# Designing a minibinder against a bacterial putative pre-16S rRNA nuclease

The target, a putative pre-16S rRNA nuclease from bacteria: MRVLGLDVGEKRIGIAISDELGITSRGLMVLERKGFNEDVKKVVEIAEQNSVDKIVIGLPVNMNGTYGKGVENVKKFGEKLRSIYKAQVIYWDERLTTVAAHKVLIDADISRKKRKGVIDKLAAVLILQSFLDYLHNIDSNGKLL

The starting binder: SELMNTEIFLMEVRRVLNKTQRLIREAKRQGKSQREIDNYEEEYEQWELIYEMAERRRDKLLQ

Here is the predicted structure of the unmutated complex.
Amino acid sequence: MRVLGLDVGEKRIGIAISDELGITSRGLMVLERKGFNEDVKKVVEIAEQNSVDKIVIGLPVNMNGTYGKGVENVKKFGEKLRSIYKAQVIYWDERLTTVAAHKVLIDADISRKKRKGVIDKLAAVLILQSFLDYLHNIDSNGKLL
Amino acid sequence: SELMNTEIFLMEVRRVLNKTQRLIREAKRQGKSQREIDNYEEEYEQWELIYEMAERRRDKLLQ
Repeated sequence: MRVLGLDVGEKRIGIAISDELGITSRGLMVLERKGFNEDVKKVVEIAEQNSVDKIVIGLPVNMNGTYGKGVENVKKFGEKLRSIYKAQVIYWDERLTTVAAHKVLIDADISRKKRKGVIDKLAAVLILQSFLDYLHNIDSNGKLL
Repeated sequence: SELMNTEIFLMEVRRVLNKTQRLIREAKRQGKSQREIDNYEEEYEQWELIYEMAERRRDKLLQ
């Protein structure tokens, strides 16, 4: 099972990918945004090239549980992907990625120790890894009674 | 607390590093392509960077 993870931002899309067993994630690339339809087409090309079975997209839900403008934009992107590509599209609440993970990325962005592109990919890596861990935890809980 | 949450995150990242190391060893044992092994090694380096960033945040919180 190969899973693609997306961090859909205003200027860039961070892209992560799992191994073929769906155990761990790595940063694949950062896509500079050029326009909604062009960006969707490029993501579909990447998914096809890698035989992706699932696409996980981070939802930037507010900490109080309300939907902000970013959630609407991400959902539009994901629904367009779902209409074109055969893989399951899953929206993943970024609050399920630990608060510490988000703060670590924020600190790195400020500290001038970031490398361009590396930090942008790492957000997608954390989103995808959080989803993969969730899936494996469900399997493990079924066996740990 | 932020410190406790950061310590938990460090443990989670360590688990991923360990999983990736096992995947590298298994890929080599199975004779997988150099490209696939290189992808796992790149993955390990990315997770090491995440670990280092989390360590720096922990140190900041301890000040």

All structures here are models, and each substitution's effect on binding is computed rather than measured.

## Mutant 1

What happens when the binder changes from E to D at position 43, in helix 2?

Prediction: Affinity falls. E43 hydrogen-bonds to target T24 and lies against T24, S25 and R26. D43 keeps the charge but packs only against R26, probably because it is one carbon shorter. The starting design remains the parent sequence.

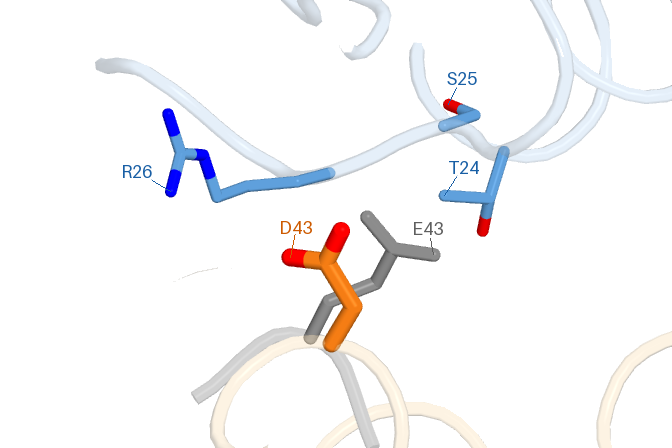
Binder E to D at position 43 near target T24, S25 and R26, with the old side chain gray, the new one orange and target residues blue. Throughout, dashed lines are the polar contacts of just the one model drawn; some don't hold up in repeat predictions, and the text doesn't count them.

## Mutant 2

How does L to H at position 23, in helix 1, affect binding?

Prediction: The substitution is tolerated, though not kept. L23 rests against target I23, whereas the more polar H23 only grazes D19, I23 and T24. This hydrophobic contact seems to contribute little.

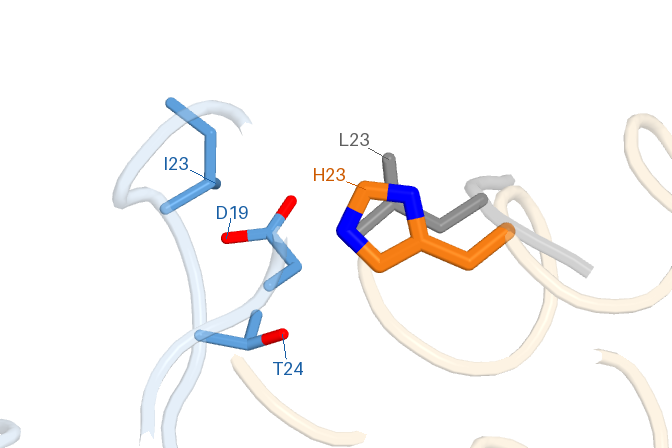
L to H at position 23, near target D19, I23 and T24.

## Mutant 3

What follows from W to Q at position 47?

Prediction: The modelled interaction gets weaker. W47 hydrogen-bonds to the backbone of target S25 and sits against V125, L126 and Q129. Q47 makes no lasting contact, and the binder docks differently. Glutamine can donate a hydrogen bond but lacks the broad ring that probably anchors helix 2.

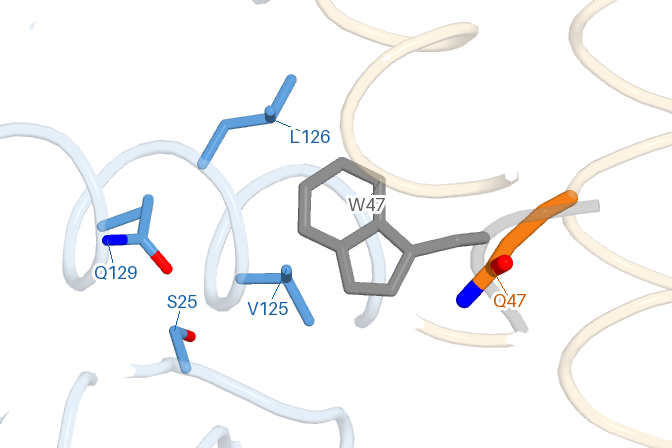
W to Q at position 47, near target S25, V125, L126 and Q129.

## Mutant 4

What is the effect of E to W at position 42 with R to Q at position 56?

Prediction: Affinity falls sharply. E42 skims target G27 and K121, while W42 leans on R26. Position 56 has no stable contact before or after. Elsewhere, binder K19 gains target I23 and binder M53 loses target V104. These shifts do not readily explain so large a drop.

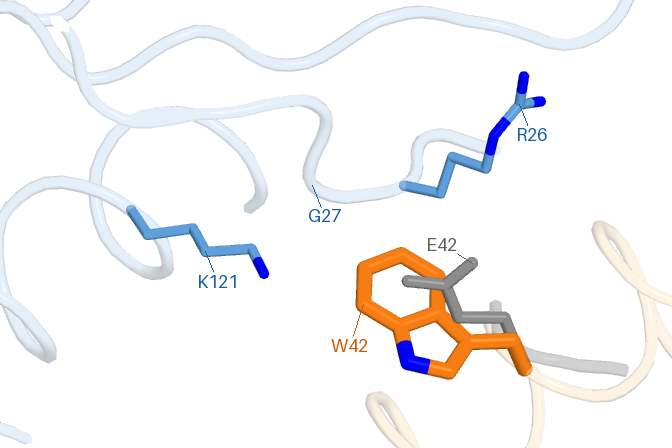
E to W at position 42, near target R26, G27 and K121.

## Mutant 5

How does the binder fare with I to D at position 50?

Prediction: The substitution is severely damaging. I50 nestles against target L122 and L126, and with D50 the binder cannot be placed reliably. Burying a charge against two leucines probably costs too much, since it must shed water without gaining a polar partner.

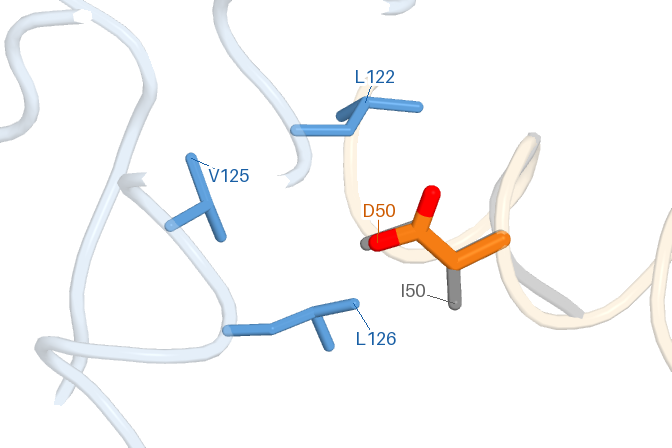
I to D at position 50, overlaid on the parent's pose near target L122, V125 and L126.

## Mutant 6

What does Y to R at position 40 do alongside I to Q at position 50?

Prediction: The modelled interaction gets much weaker. In the parent sequence, Y40 lies against target D19 and I50 against L122 and L126; the mutant's docking is uncertain. A polar residue at 50 is again a plausible cause, but R40 may contribute.

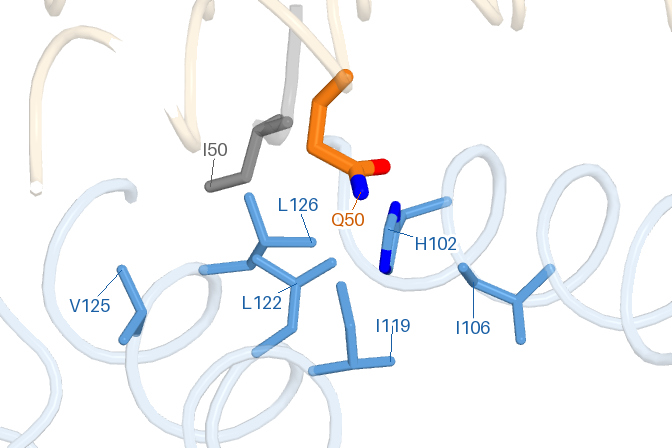
I to Q at position 50, with target residues including L122, V125 and L126.

## Mutant 7

What results from Q to L at position 46 plus R to W at position 57?

Prediction: Binding is greatly diminished, and no dependable complex emerges. Q46 touches target R26 and hydrogen-bonds to the G27 backbone. R57 lies along target K103 and V104 and forms a salt bridge with D107. Leucine cannot make that hydrogen bond, nor tryptophan the salt bridge, so either loss could matter.

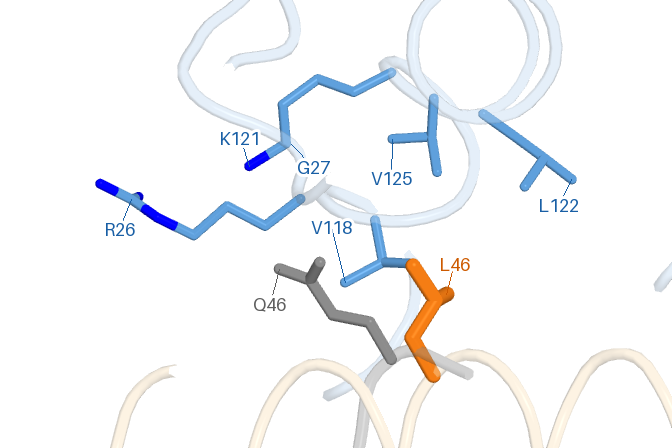
Q to L at position 46, with target residues including R26, G27 and K121.

## Mutant 8

How do V to N at position 16 and E to M at position 43 act together?

Prediction: Affinity drops steeply. V16 contacts target T24 and Q129; N16 retains only Q129. M43 still meets T24 and R26 but gives up the T24 hydrogen bond, and binder W47 loses its bond to target S25. New helix 1 contacts with target T98 and I23 apparently cannot compensate.

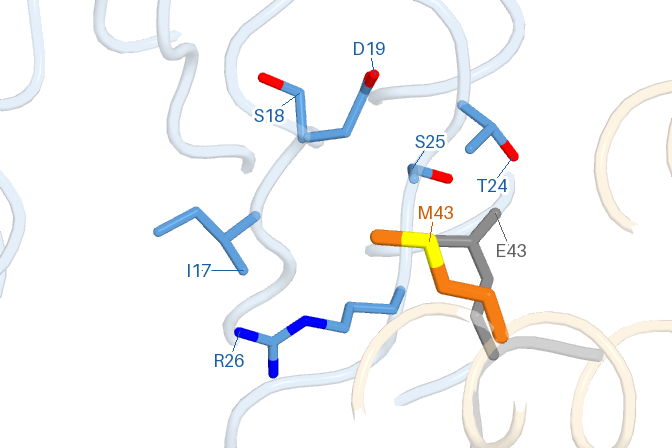
E to M at position 43, with target residues including T24, S25 and R26.

## Mutant 9

What comes of K to N at position 19 with R to K at position 57?

Prediction: The pair is highly damaging and leaves the binder's placement uncertain. K19 touches target T24 and pairs with D133, a salt bridge neutral asparagine cannot form. K57 stays positive but lacks arginine's reach and forked tip, which may matter for engaging target D107. The two effects cannot be separated.

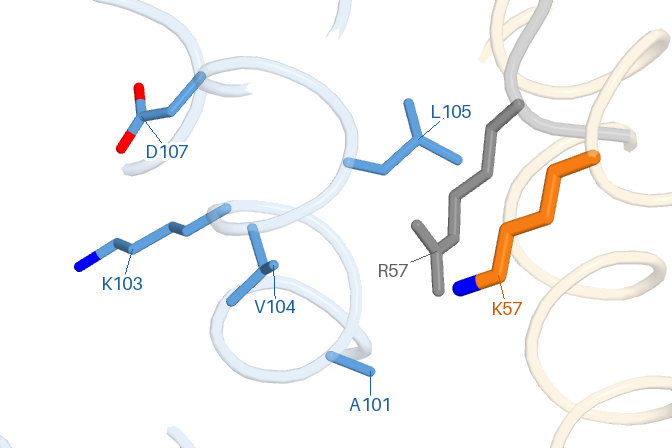
R to K at position 57, with target residues including K103, V104 and D107.

## Mutant 10

How does binding respond to T to E at position 20 and I to F at position 50?

Prediction: The modelled interaction gets far weaker. T20 only brushes target T24, while E20 hydrogen-bonds to it, although binder V16 and E43 stop packing there. F50 keeps target L122 but trades L126 for V118 and V125. The ring may be too bulky for this site, though E20 could also be responsible.

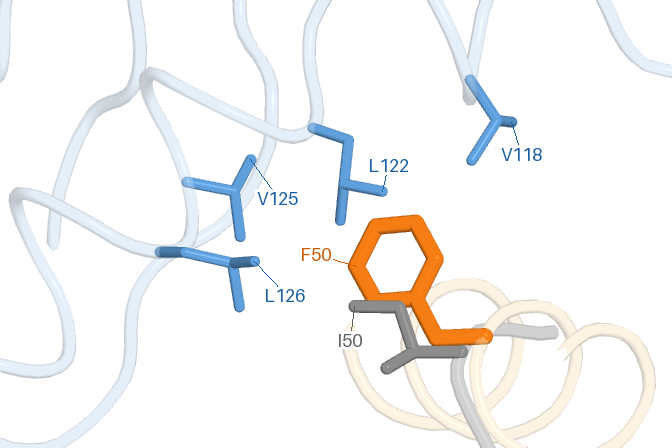
I to F at position 50, near target V118, L122, V125 and L126.

## Mutant 11

What happens with E to Q at position 2 and F to M at position 9?

Prediction: Affinity falls. Neutral Q2 loses the salt bridge that E2 makes with target K103. F9 covers target A100, A101, V104 and L126, whereas the slimmer M9 meets L105 and L126. Binder M53 and A54 also lose V104, suggesting a looser fit against this hydrophobic patch.

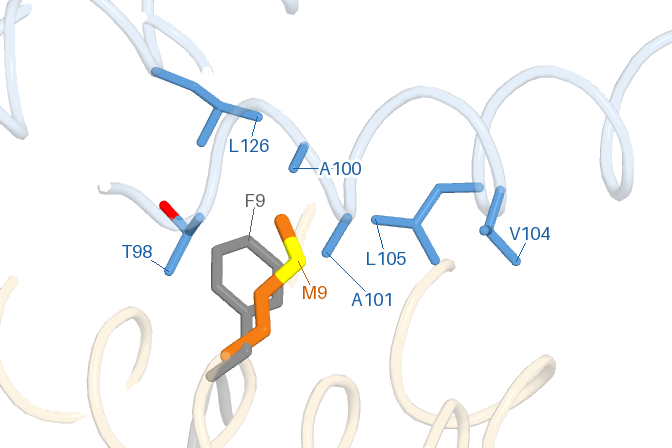
F to M at position 9, with target residues including A101, V104, L105 and L126.

## Mutant 12

What is the outcome of L to W at position 23 with R to V at position 57?

Prediction: Binding is strongly diminished, with no trustworthy docking. Bulky tryptophan replaces the leucine beside target I23, and short, uncharged valine cannot reproduce R57's bridge to target D107. All three mutants that replace R57 fare badly, which suggests it matters, but each carries a second substitution.

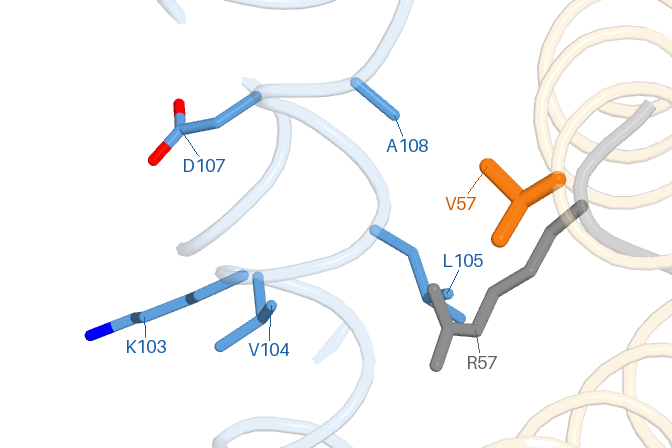
R to V at position 57, with target residues including K103, V104 and D107.

## Mutant 13

What about L to F at position 23 combined with E to M at position 43?

Prediction: Affinity falls a long way, and the arrangement of the complex is unclear. Methionine lacks the carboxylate that bonds E43 to target T24, a weakness shared with mutant 8. The larger F23 may also fit poorly beside target I23.

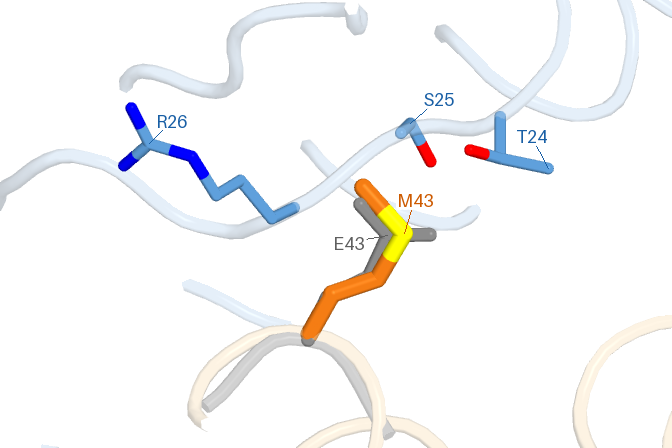
E to M at position 43, near target T24, S25 and R26.

## Mutant 14

What does I to L at position 50 do?

Prediction: The substitution is advantageous. L50 meets the same target residues as I50, L122 and L126, so the contacts alone do not explain the gain. Leucine branches farther from the backbone and favors helices, which may improve the fit. Binder Y40 gains a hydrogen bond to target D19, but it does so in weaker mutants too. This mutant becomes the parent sequence.

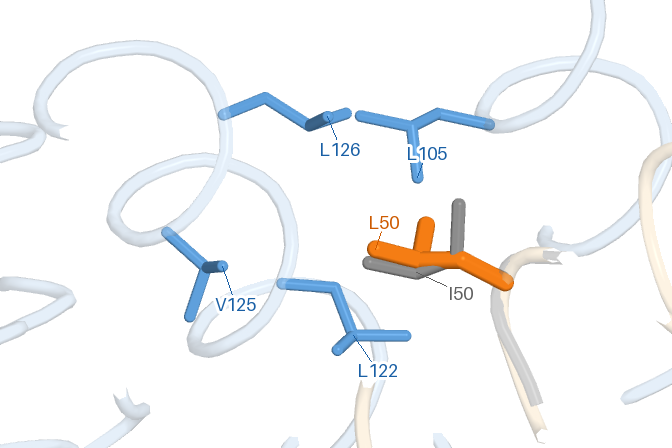
I to L at position 50, near target L105, L122, V125 and L126.

## Mutant 15

How does the design fare with T to I at position 6 and L to Q at position 49?

Prediction: The modelled interaction gets weaker, so the parent sequence stands. Position 6 hardly reaches target A100 with either residue. L49 rests on target L122, but polar Q49 merely grazes V118 and L122, making lost hydrophobic packing the likelier cause.

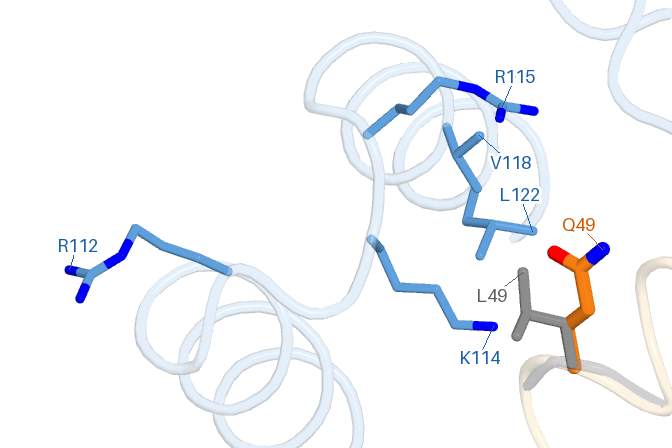
L to Q at position 49, with target residues including V118 and L122.

## Mutant 16

What follows from K to L at position 19 with A to G at position 54?

Prediction: The pair boosts binding. L19 gives up the salt bridge to target D133 but keeps T24 and adds hydrophobic contact with I23. A54 packs against target V104, which G54 scarcely touches, and binder N5 now meets target V99. Either better packing at 19 or extra room at 54 could explain the gain. Both substitutions join L50 in the parent sequence.

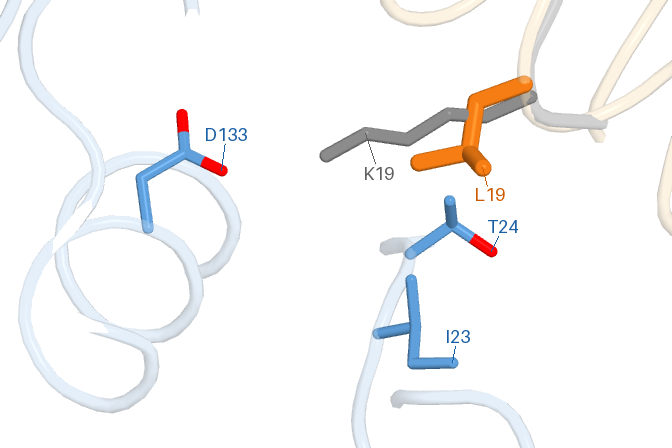
K to L at position 19, near target I23, T24 and D133.

## Mutant 17

What is the effect of E to W at position 42 with G to R at position 54?

Prediction: Affinity falls sharply, and the binder has no reliable placement. In the current parent sequence, E42 forms a salt bridge with target R26, which tryptophan cannot do. Arginine at 54 may also crowd target V104. Neither substitution is kept.

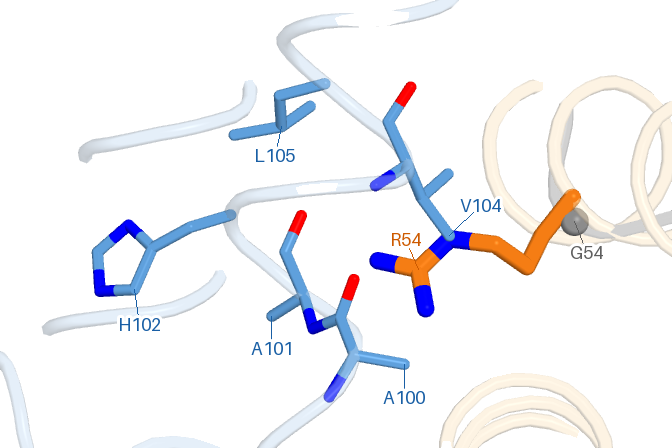
G to R at position 54, overlaid on the parent's pose near target residues including A100, A101 and V104.

## What the target wants from a binder

The best design is mutant 16, carrying L19, L50 and G54. Its modelled interface is confident, and it is predicted to bind much more strongly than the starting design.

Its sequence: SELMNTEIFLMEVRRVLNLTQRLIREAKRQGKSQREIDNYEEEYEQWELLYEMGERRRDKLLQ

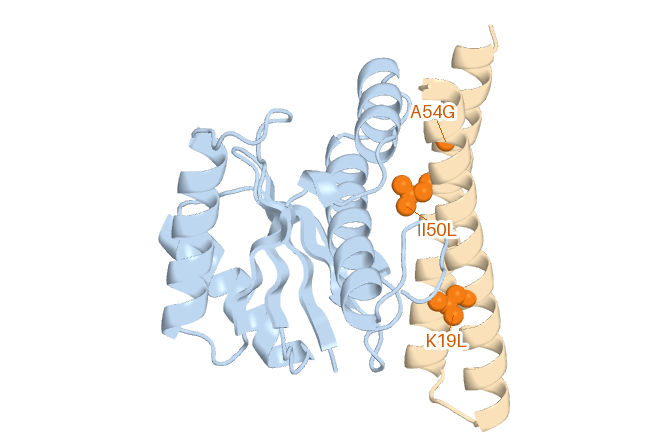
The final complex, with the target pale blue, the binder pale orange and side chains that differ from the start as orange spheres.

The predictions favor a hydrophobic core against target V104, L122, V125 and L126, supplied by binder F9, W47, L49, L50 and M53. Single substitutions give the clearest evidence: tryptophan over glutamine at 47, leucine over isoleucine or aspartate at 50, and glutamate over aspartate at 43, where length seems needed to bond with target T24.

Paired substitutions more tentatively support leucine at 19 beside target I23, together with glycine at 54. They also favor keeping the polar contacts of binder E2 with target K103, E42 with R26, Q46 with G27 and R57 with D107. Position 23 accepts histidine.

The models argue against charged or polar residues in the hydrophobic core and, less certainly, against methionine at 43 or bulky replacements at 23, 42, 50 and 54.